The target is a phosphopantetheine-binding protein from Rhodobacter sp. NTK016B, or possibly one domain of it: MADDDTLARCIALIEREVPRLAGEVTPDLVFADHDLDSLDLMVFAVEAEDAFDVLIPDSALNAITTPRGLAEAVDAALRRQLGAQPA

The starting binder is an antibody Fv: VH: QVQLQESGPGLVKPSETLSVTCTVSGGSSEGRKLIEGWIRQPPGKGLEWIGSIFLRVIKYYNPSLKSRVTISVDTSKNQFSLKLSSVTAADTAVYYCARFSIGRAKRRRKKKREIKEHWGQGTLVTVSS VL: DIQMTQSPSTLSASVGDSVTITCRASQSIRTYLAWYQQKPGKAPKLLIYKTSILMSGVPSRFSGSGSGTEFTLTISSLQPDDFATYYCQQHRSSLKTFGQGTKLEIK

A model of the two together, with the target as the first chain:
């Protein structure tokens, strides 16, 4: 379950990377159905890591097929970083 | 700067197993590693993809070779390897390893995201009795 | 299995010419087509992926187009450095397939 702000920011970066899809990227858009392959996904993931200052594990990247999936991976990475802070 | 180098026996007898190892050095600033793979080229002929590892986990093999091919990773040594069993003269080729990765943006100045590729120089493996 | 067929097998041209190399897929690969350049004794070099996206450092005289089953590589204003063998490769599936190659020779 992704935060709405995280999701909106992930959609914005995808549309920036793929201008032909501007205004058409929905949370559940399947990347493969729109000529976006694993290489495109990795570009989106790296852009998201930079934008949110997180690291998404390789195992999580392998499961991402939609913008919502990307946003969920970002949120999970943010939670991991907060949980790792000293008590 | 990333460098890839193939190593292994240059001569293999028919019916035995061909083995090539790719050693990666200099990759600390490379960004995210995406695909590591093996391509071969028989002398005077075209390129043939053998197999790849995506995100260091998911393996894909050329169907014509799948029953004979194994690709593996040793992260502690920064290596990935190819084994091809039951070889014949038809397996004589230059064997290339390759890696594709995605560079990271610089914090102070966002550069356009770029795909990076690195290849080994290739190693000839001859199958002969 | 997706088969890739290139034409022509050999192409002769002069410096300054423009040339086109064609690649045909046995079934639709949408836009997932790459072009590689290879010089004798060297590893292949990726020039273009996803039909038309140039790799960093590739001169703008290289361009790619097509979709579905038919694709072209165009090299305008040929330079001496461009005489090499060119391969297309489909990358729509996890199972990659190269074309048989086109050798571009100086006339």

The site is mostly helical. Target Leu39, Met42, Val43, Val46 and Leu61 form a hydrophobic patch, bordered by Ser38, Asn62 and many acidic residues. At the start, the heavy chain covers the patch, with its Arg32 reaching across to target Glu49 and Asp58, while the light chain meets target Asp35, Asp37 and Asp40.

Numbering is sequential along each chain and follows no antibody scheme. All structures and outcomes here are computed predictions rather than measurements. Each trial mutates the template, the best design so far, and is compared with it.

Trial 1 makes heavy-chain Leu55→Met in CDR-H2, where the leucine rests against target Met42, Asp58, Leu61 and Asn62. Predicted binding is weaker, and the template stays. The model cannot place this variant reliably, so it is only a guess that branched leucine fits better than flexible methionine.

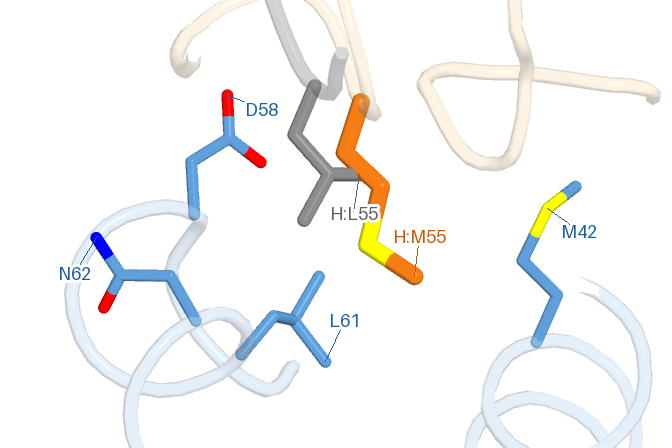
Heavy-chain Leu55→Met, with the old side chain in gray, the new one in orange and target Met42, Asp58, Leu61 and Asn62 in blue. Throughout, dashed lines are the polar contacts of just the one model drawn; the description keeps to bonds found in a majority of the models.

Trial 2 combines heavy-chain Ile35→Leu/light-chain Ser94→Asn, replacing residues with no consistent target contact. The pair is predicted to bind more tightly and becomes the template. Light-chain Asn94 hydrogen-bonds to target Ser38, including its backbone, while heavy-chain Leu35 grazes target Met42. Heavy-chain Phe54 also gains target Leu41, though heavy-chain Arg113 loses its salt bridge to target Asp50. The amide plausibly reaches partners that serine cannot, but neither mutation can be credited alone.

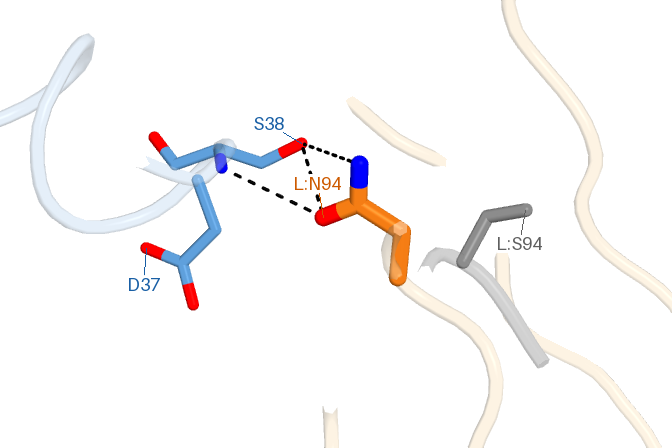
Light-chain Ser94→Asn beside target Asp37 and Ser38, with the old binder overlaid on the new pose.

In trial 3, heavy-chain Val57→Glu changes a residue that only brushes target Asn62. The mutation is predicted to stabilize the complex and is carried forward. Glutamate lies against that asparagine and hydrogen-bonds to it, which valine's side chain cannot do. Better burial of the patch may contribute too, as heavy-chain Phe100 now settles onto target Leu39 and Met42.

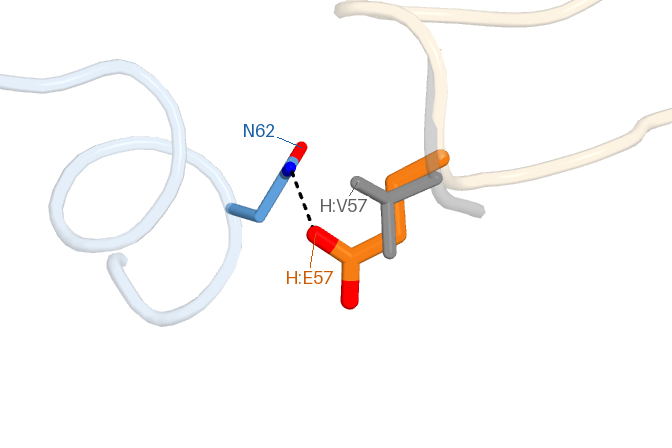
Heavy-chain Val57→Glu beside target Asn62.

Trial 4 tests heavy-chain Lys33→Met. By now this lysine has taken the place of its neighbor Arg32, lying on target Met42 and Leu61, pairing with target Glu49 and Asp58, and hydrogen-bonding to the backbone of target Ile56. The variant is predicted to bind more weakly. Methionine keeps the packing and adds target Ala45 and Val46, but forms no salt bridges, and heavy-chain Arg32 picks up target Glu49. The spot seems to prefer a hydrocarbon stem with a positive tip.

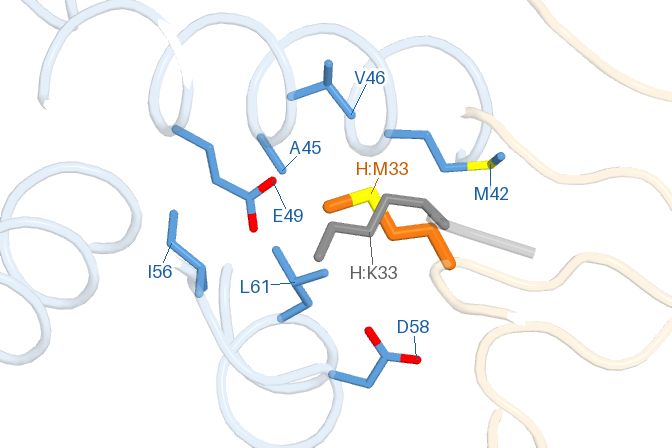
Heavy-chain Lys33→Met among target Met42, Ala45, Val46, Glu49, Ile56, Asp58 and Leu61.

Trial 5 makes light-chain Asn94→Gln, where the asparagine touches target Asp37 and hydrogen-bonds to target Ser38. Predicted binding is far weaker. Glutamine still bonds to that serine but loses its backbone, the pose shifts, and heavy-chain Arg32 takes over contacts from heavy-chain Lys33. One extra methylene probably puts the amide out of register.

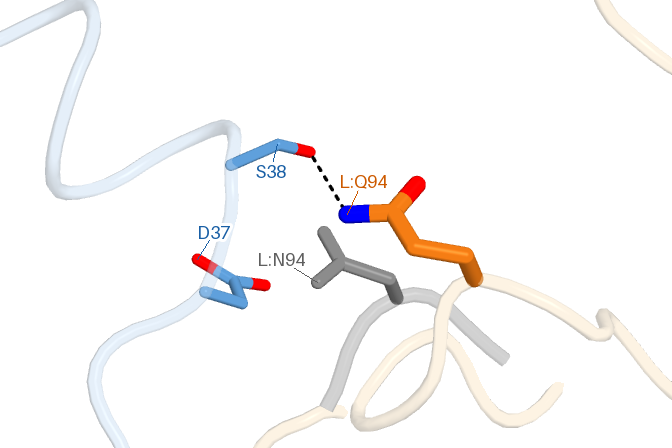
Light-chain Asn94→Gln beside target Asp37 and Ser38.

Heavy-chain Phe54→Leu, in trial 6, replaces a ring that sits against target Ser38, Leu41 and Met42. Predicted binding is about the same, so the template keeps phenylalanine. Leucine holds on to target Ser38 and Met42 but not Leu41, suggesting that a smaller hydrophobic side chain can do most of this job.

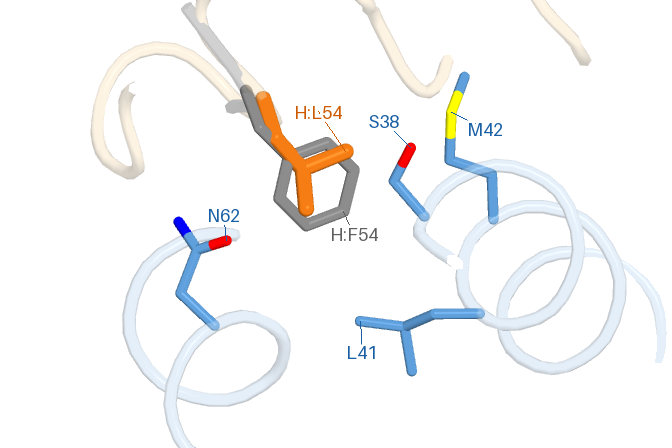
Heavy-chain Phe54→Leu with target Ser38, Leu41, Met42 and Asn62.

Trial 7 pairs heavy-chain Leu55→Ala/Arg113→Lys. The leucine contacts target Asp58, Leu61 and Asn62, and the arginine forms salt bridges with target Glu17 and Glu47. Together the mutations are predicted to destabilize the complex. Alanine hardly reaches the surface, lysine pairs with target Asp50 instead, and heavy-chain Leu35 and Phe100 lose their hold on the patch. Lost packing, rearranged charges or both could be responsible.

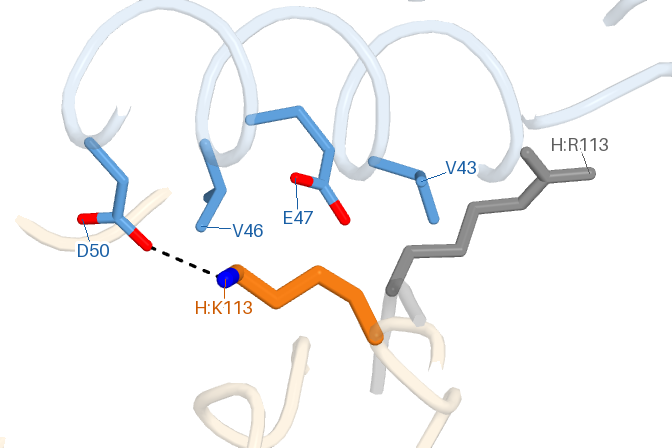
Heavy-chain Arg113→Lys near target Val43, Val46, Glu47 and Asp50, with the old binder overlaid on the new pose.

Trial 8 makes heavy-chain Arg56→Gly/Arg113→Lys. The first arginine has no lasting target contact, while the second pairs with target Glu17 and Glu47. This design is predicted to bind far more weakly. Glycine makes no steady contact either, lysine bridges target Glu47 and Asp50, and heavy-chain Arg32 again displaces Lys33. Glycine may loosen CDR-H2, or the lost charge may matter near an acidic target, but it is not tested alone.

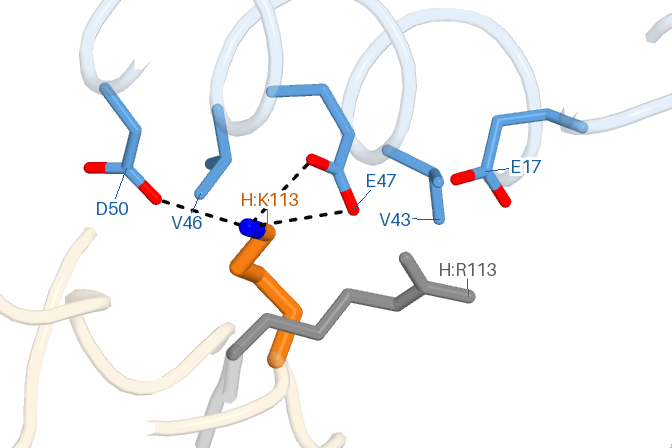
Heavy-chain Arg113→Lys with target Glu17, Val43, Val46, Glu47 and Asp50.

In trial 9, light-chain Arg30→Lys alters a residue that forms a salt bridge with target Asp35 and lies against the like-charged target Arg20. Predicted binding is weaker. Lysine keeps the salt bridge and leaves the like charge behind, so the contacts do not explain the result.

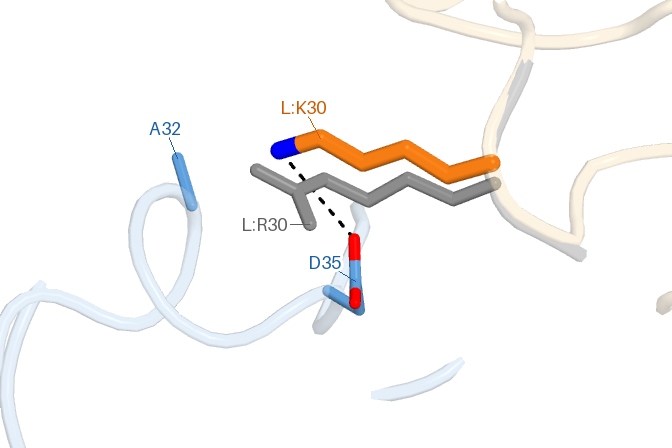
Light-chain Arg30→Lys near target Ala32 and Asp35, with the old binder overlaid on the new pose.

Trial 10 tests light-chain Lys50→Ala, where the lysine leans on target Leu39 and pairs with target Asp40. The mutation is predicted to destabilize the complex. Alanine keeps neither contact. Several heavy-chain contacts also rearrange, but the simplest reading is that the aspartate benefits from a positive partner.

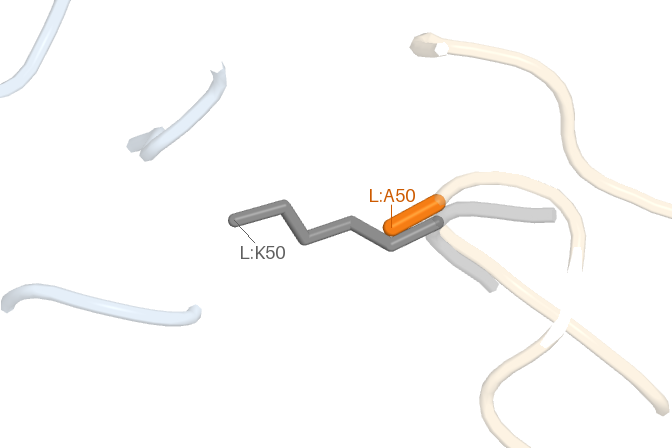
Light-chain Lys50→Ala, with the old binder overlaid on the new pose and no target residue close enough to draw.

Light-chain Arg92→Tyr, in trial 11, replaces a CDR-H3 neighbor in CDR-L3 that pairs with target Asp35. Predicted binding is far weaker. Tyrosine finds no stable partner, and heavy-chain Leu35, Phe54 and Glu57 each lose some packing. Such widespread changes suggest that the salt bridge helps position the whole Fv.

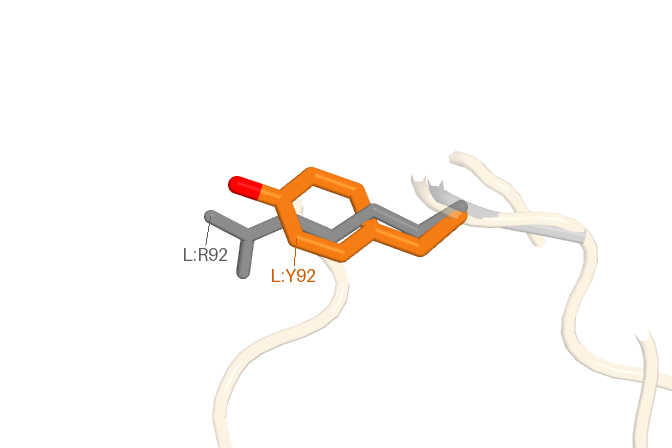
Light-chain Arg92→Tyr, with the old binder overlaid on the new pose and no target residue close enough to draw.

Trial 12 makes heavy-chain Ile58→Thr, where the isoleucine rests on target Asn62. The variant is predicted to bind more tightly and becomes the template. Threonine hydrogen-bonds to the asparagine, as does the backbone of heavy-chain Leu55, although heavy-chain Lys33 lets go of target Ile56 and Asp58. A hydroxyl probably suits the target's amide better than plain hydrocarbon does.

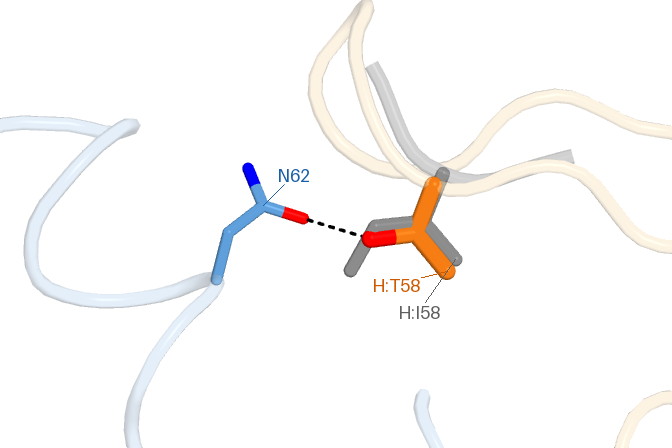
Heavy-chain Ile58→Thr beside target Asn62.

Trial 13 tests light-chain Arg30→Ser, with the arginine still touching target Arg20 and Asp35. Predicted binding is essentially unchanged, and the template stays. Serine has no steady target contact. Losing an attraction and a repulsion together may roughly cancel, though that leaves the earlier lysine result unexplained.

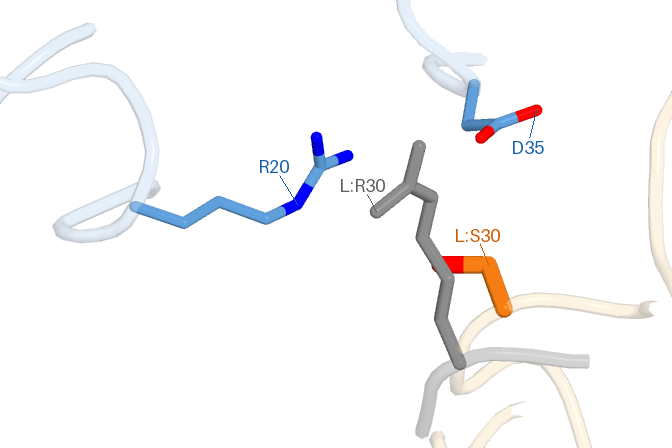
Light-chain Arg30→Ser with target Arg20 and Asp35.

Trial 14 combines heavy-chain Gly31→Ser/light-chain Arg92→Lys. The glycine skims target Glu49, and the arginine pairs with target Asp35. The combination is predicted to destabilize the complex greatly. Neither new residue holds a target contact, the pose shifts, and heavy-chain Leu35 and Phe100 lose their packing on the patch. Lysine may lack the reach or forked hydrogen bonding of arginine, although the serine could share the blame.

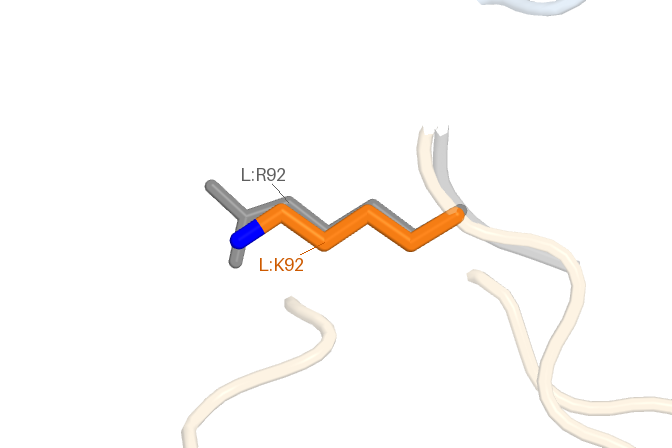
Light-chain Arg92→Lys, with the old binder overlaid on the new pose and no target residue close enough to draw.

In trial 15, heavy-chain Gly31→Ser/light-chain Ile29→Val changes the same glycine near target Glu49 and an isoleucine with no regular target contact. Predicted binding is weaker. Serine just grazes target Leu55, and valine gains no partner. The contacts say little here, and either mutation might disturb the shape of its loop.

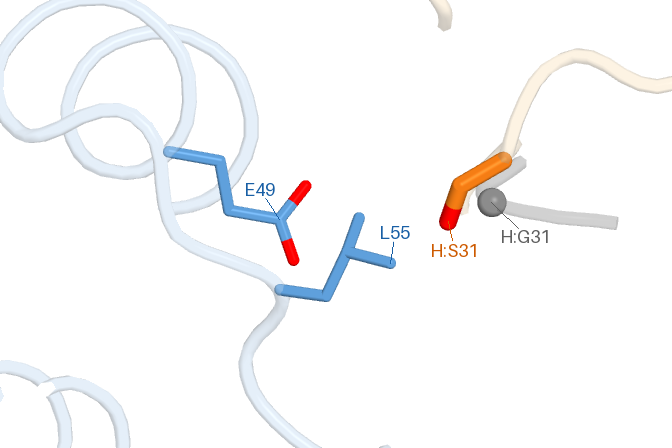
Heavy-chain Gly31→Ser near target Glu49 and Leu55.

Trial 16 pairs heavy-chain Phe54→Leu/Glu57→Thr. The ring covers target Ser38, Leu41 and Met42, and the glutamate both lies against and hydrogen-bonds to target Asn62. The design is predicted to bind more weakly. Leucine gives up target Leu41, threonine keeps the hydrogen bond without the packing, and heavy-chain Leu55 loses its backbone bond to target Asn62. Since Phe54→Leu alone makes little difference, threonine is the likelier cause, though that comparison uses an earlier template.

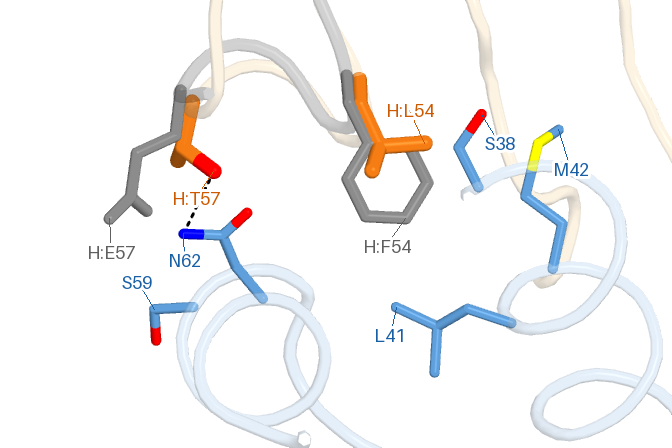
Heavy-chain Phe54→Leu/Glu57→Thr with target Ser38, Leu41, Met42, Ser59 and Asn62.

The best design is the template from trial 12, carrying heavy-chain Ile35→Leu/Val57→Glu/Ile58→Thr and light-chain Ser94→Asn. It is predicted to bind far more tightly than the start, with a confidently modelled interface.

Its sequence is: VH: QVQLQESGPGLVKPSETLSVTCTVSGGSSEGRKLLEGWIRQPPGKGLEWIGSIFLRETKYYNPSLKSRVTISVDTSKNQFSLKLSSVTAADTAVYYCARFSIGRAKRRRKKKREIKEHWGQGTLVTVSS VL: DIQMTQSPSTLSASVGDSVTITCRASQSIRTYLAWYQQKPGKAPKLLIYKTSILMSGVPSRFSGSGSGTEFTLTISSLQPDDFATYYCQQHRSNLKTFGQGTKLEIK

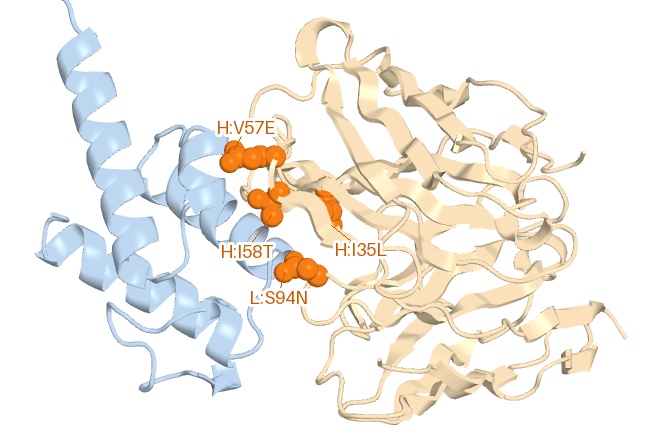
The final complex, with the target in pale blue, the binder in pale orange and side chains that differ from the start as orange spheres.

Against this target, the predictions favor a hydrophobic center with polar and positive edges. Heavy-chain Leu35, Phe54, Leu55, Phe100 and Ile102 cover the patch around target Met42. Heavy-chain position 54 tolerates leucine as a single change, while position 55 does best with its original leucine.

At the polar edges, the predictions favor hydrogen-bonding side chains of matching length: heavy-chain Glu57 and Thr58 at target Asn62, and light-chain Asn94 at target Asp37 and Ser38. The acidic rim calls for positive partners, notably light-chain Arg92 for target Asp35, light-chain Lys50 for target Asp40 and heavy-chain Lys33 for target Glu49. Heavy-chain Arg104, Lys111 and Arg113 together serve target Glu17, Glu47 and Asp50, though none is tested alone.

The predictions argue against neutralizing light-chain Arg92 or Lys50 or heavy-chain Lys33, and against lengthening light-chain Asn94. They also discourage treating lysine as a stand-in for arginine, since every design with that swap, alone or with another mutation, is predicted to bind more weakly.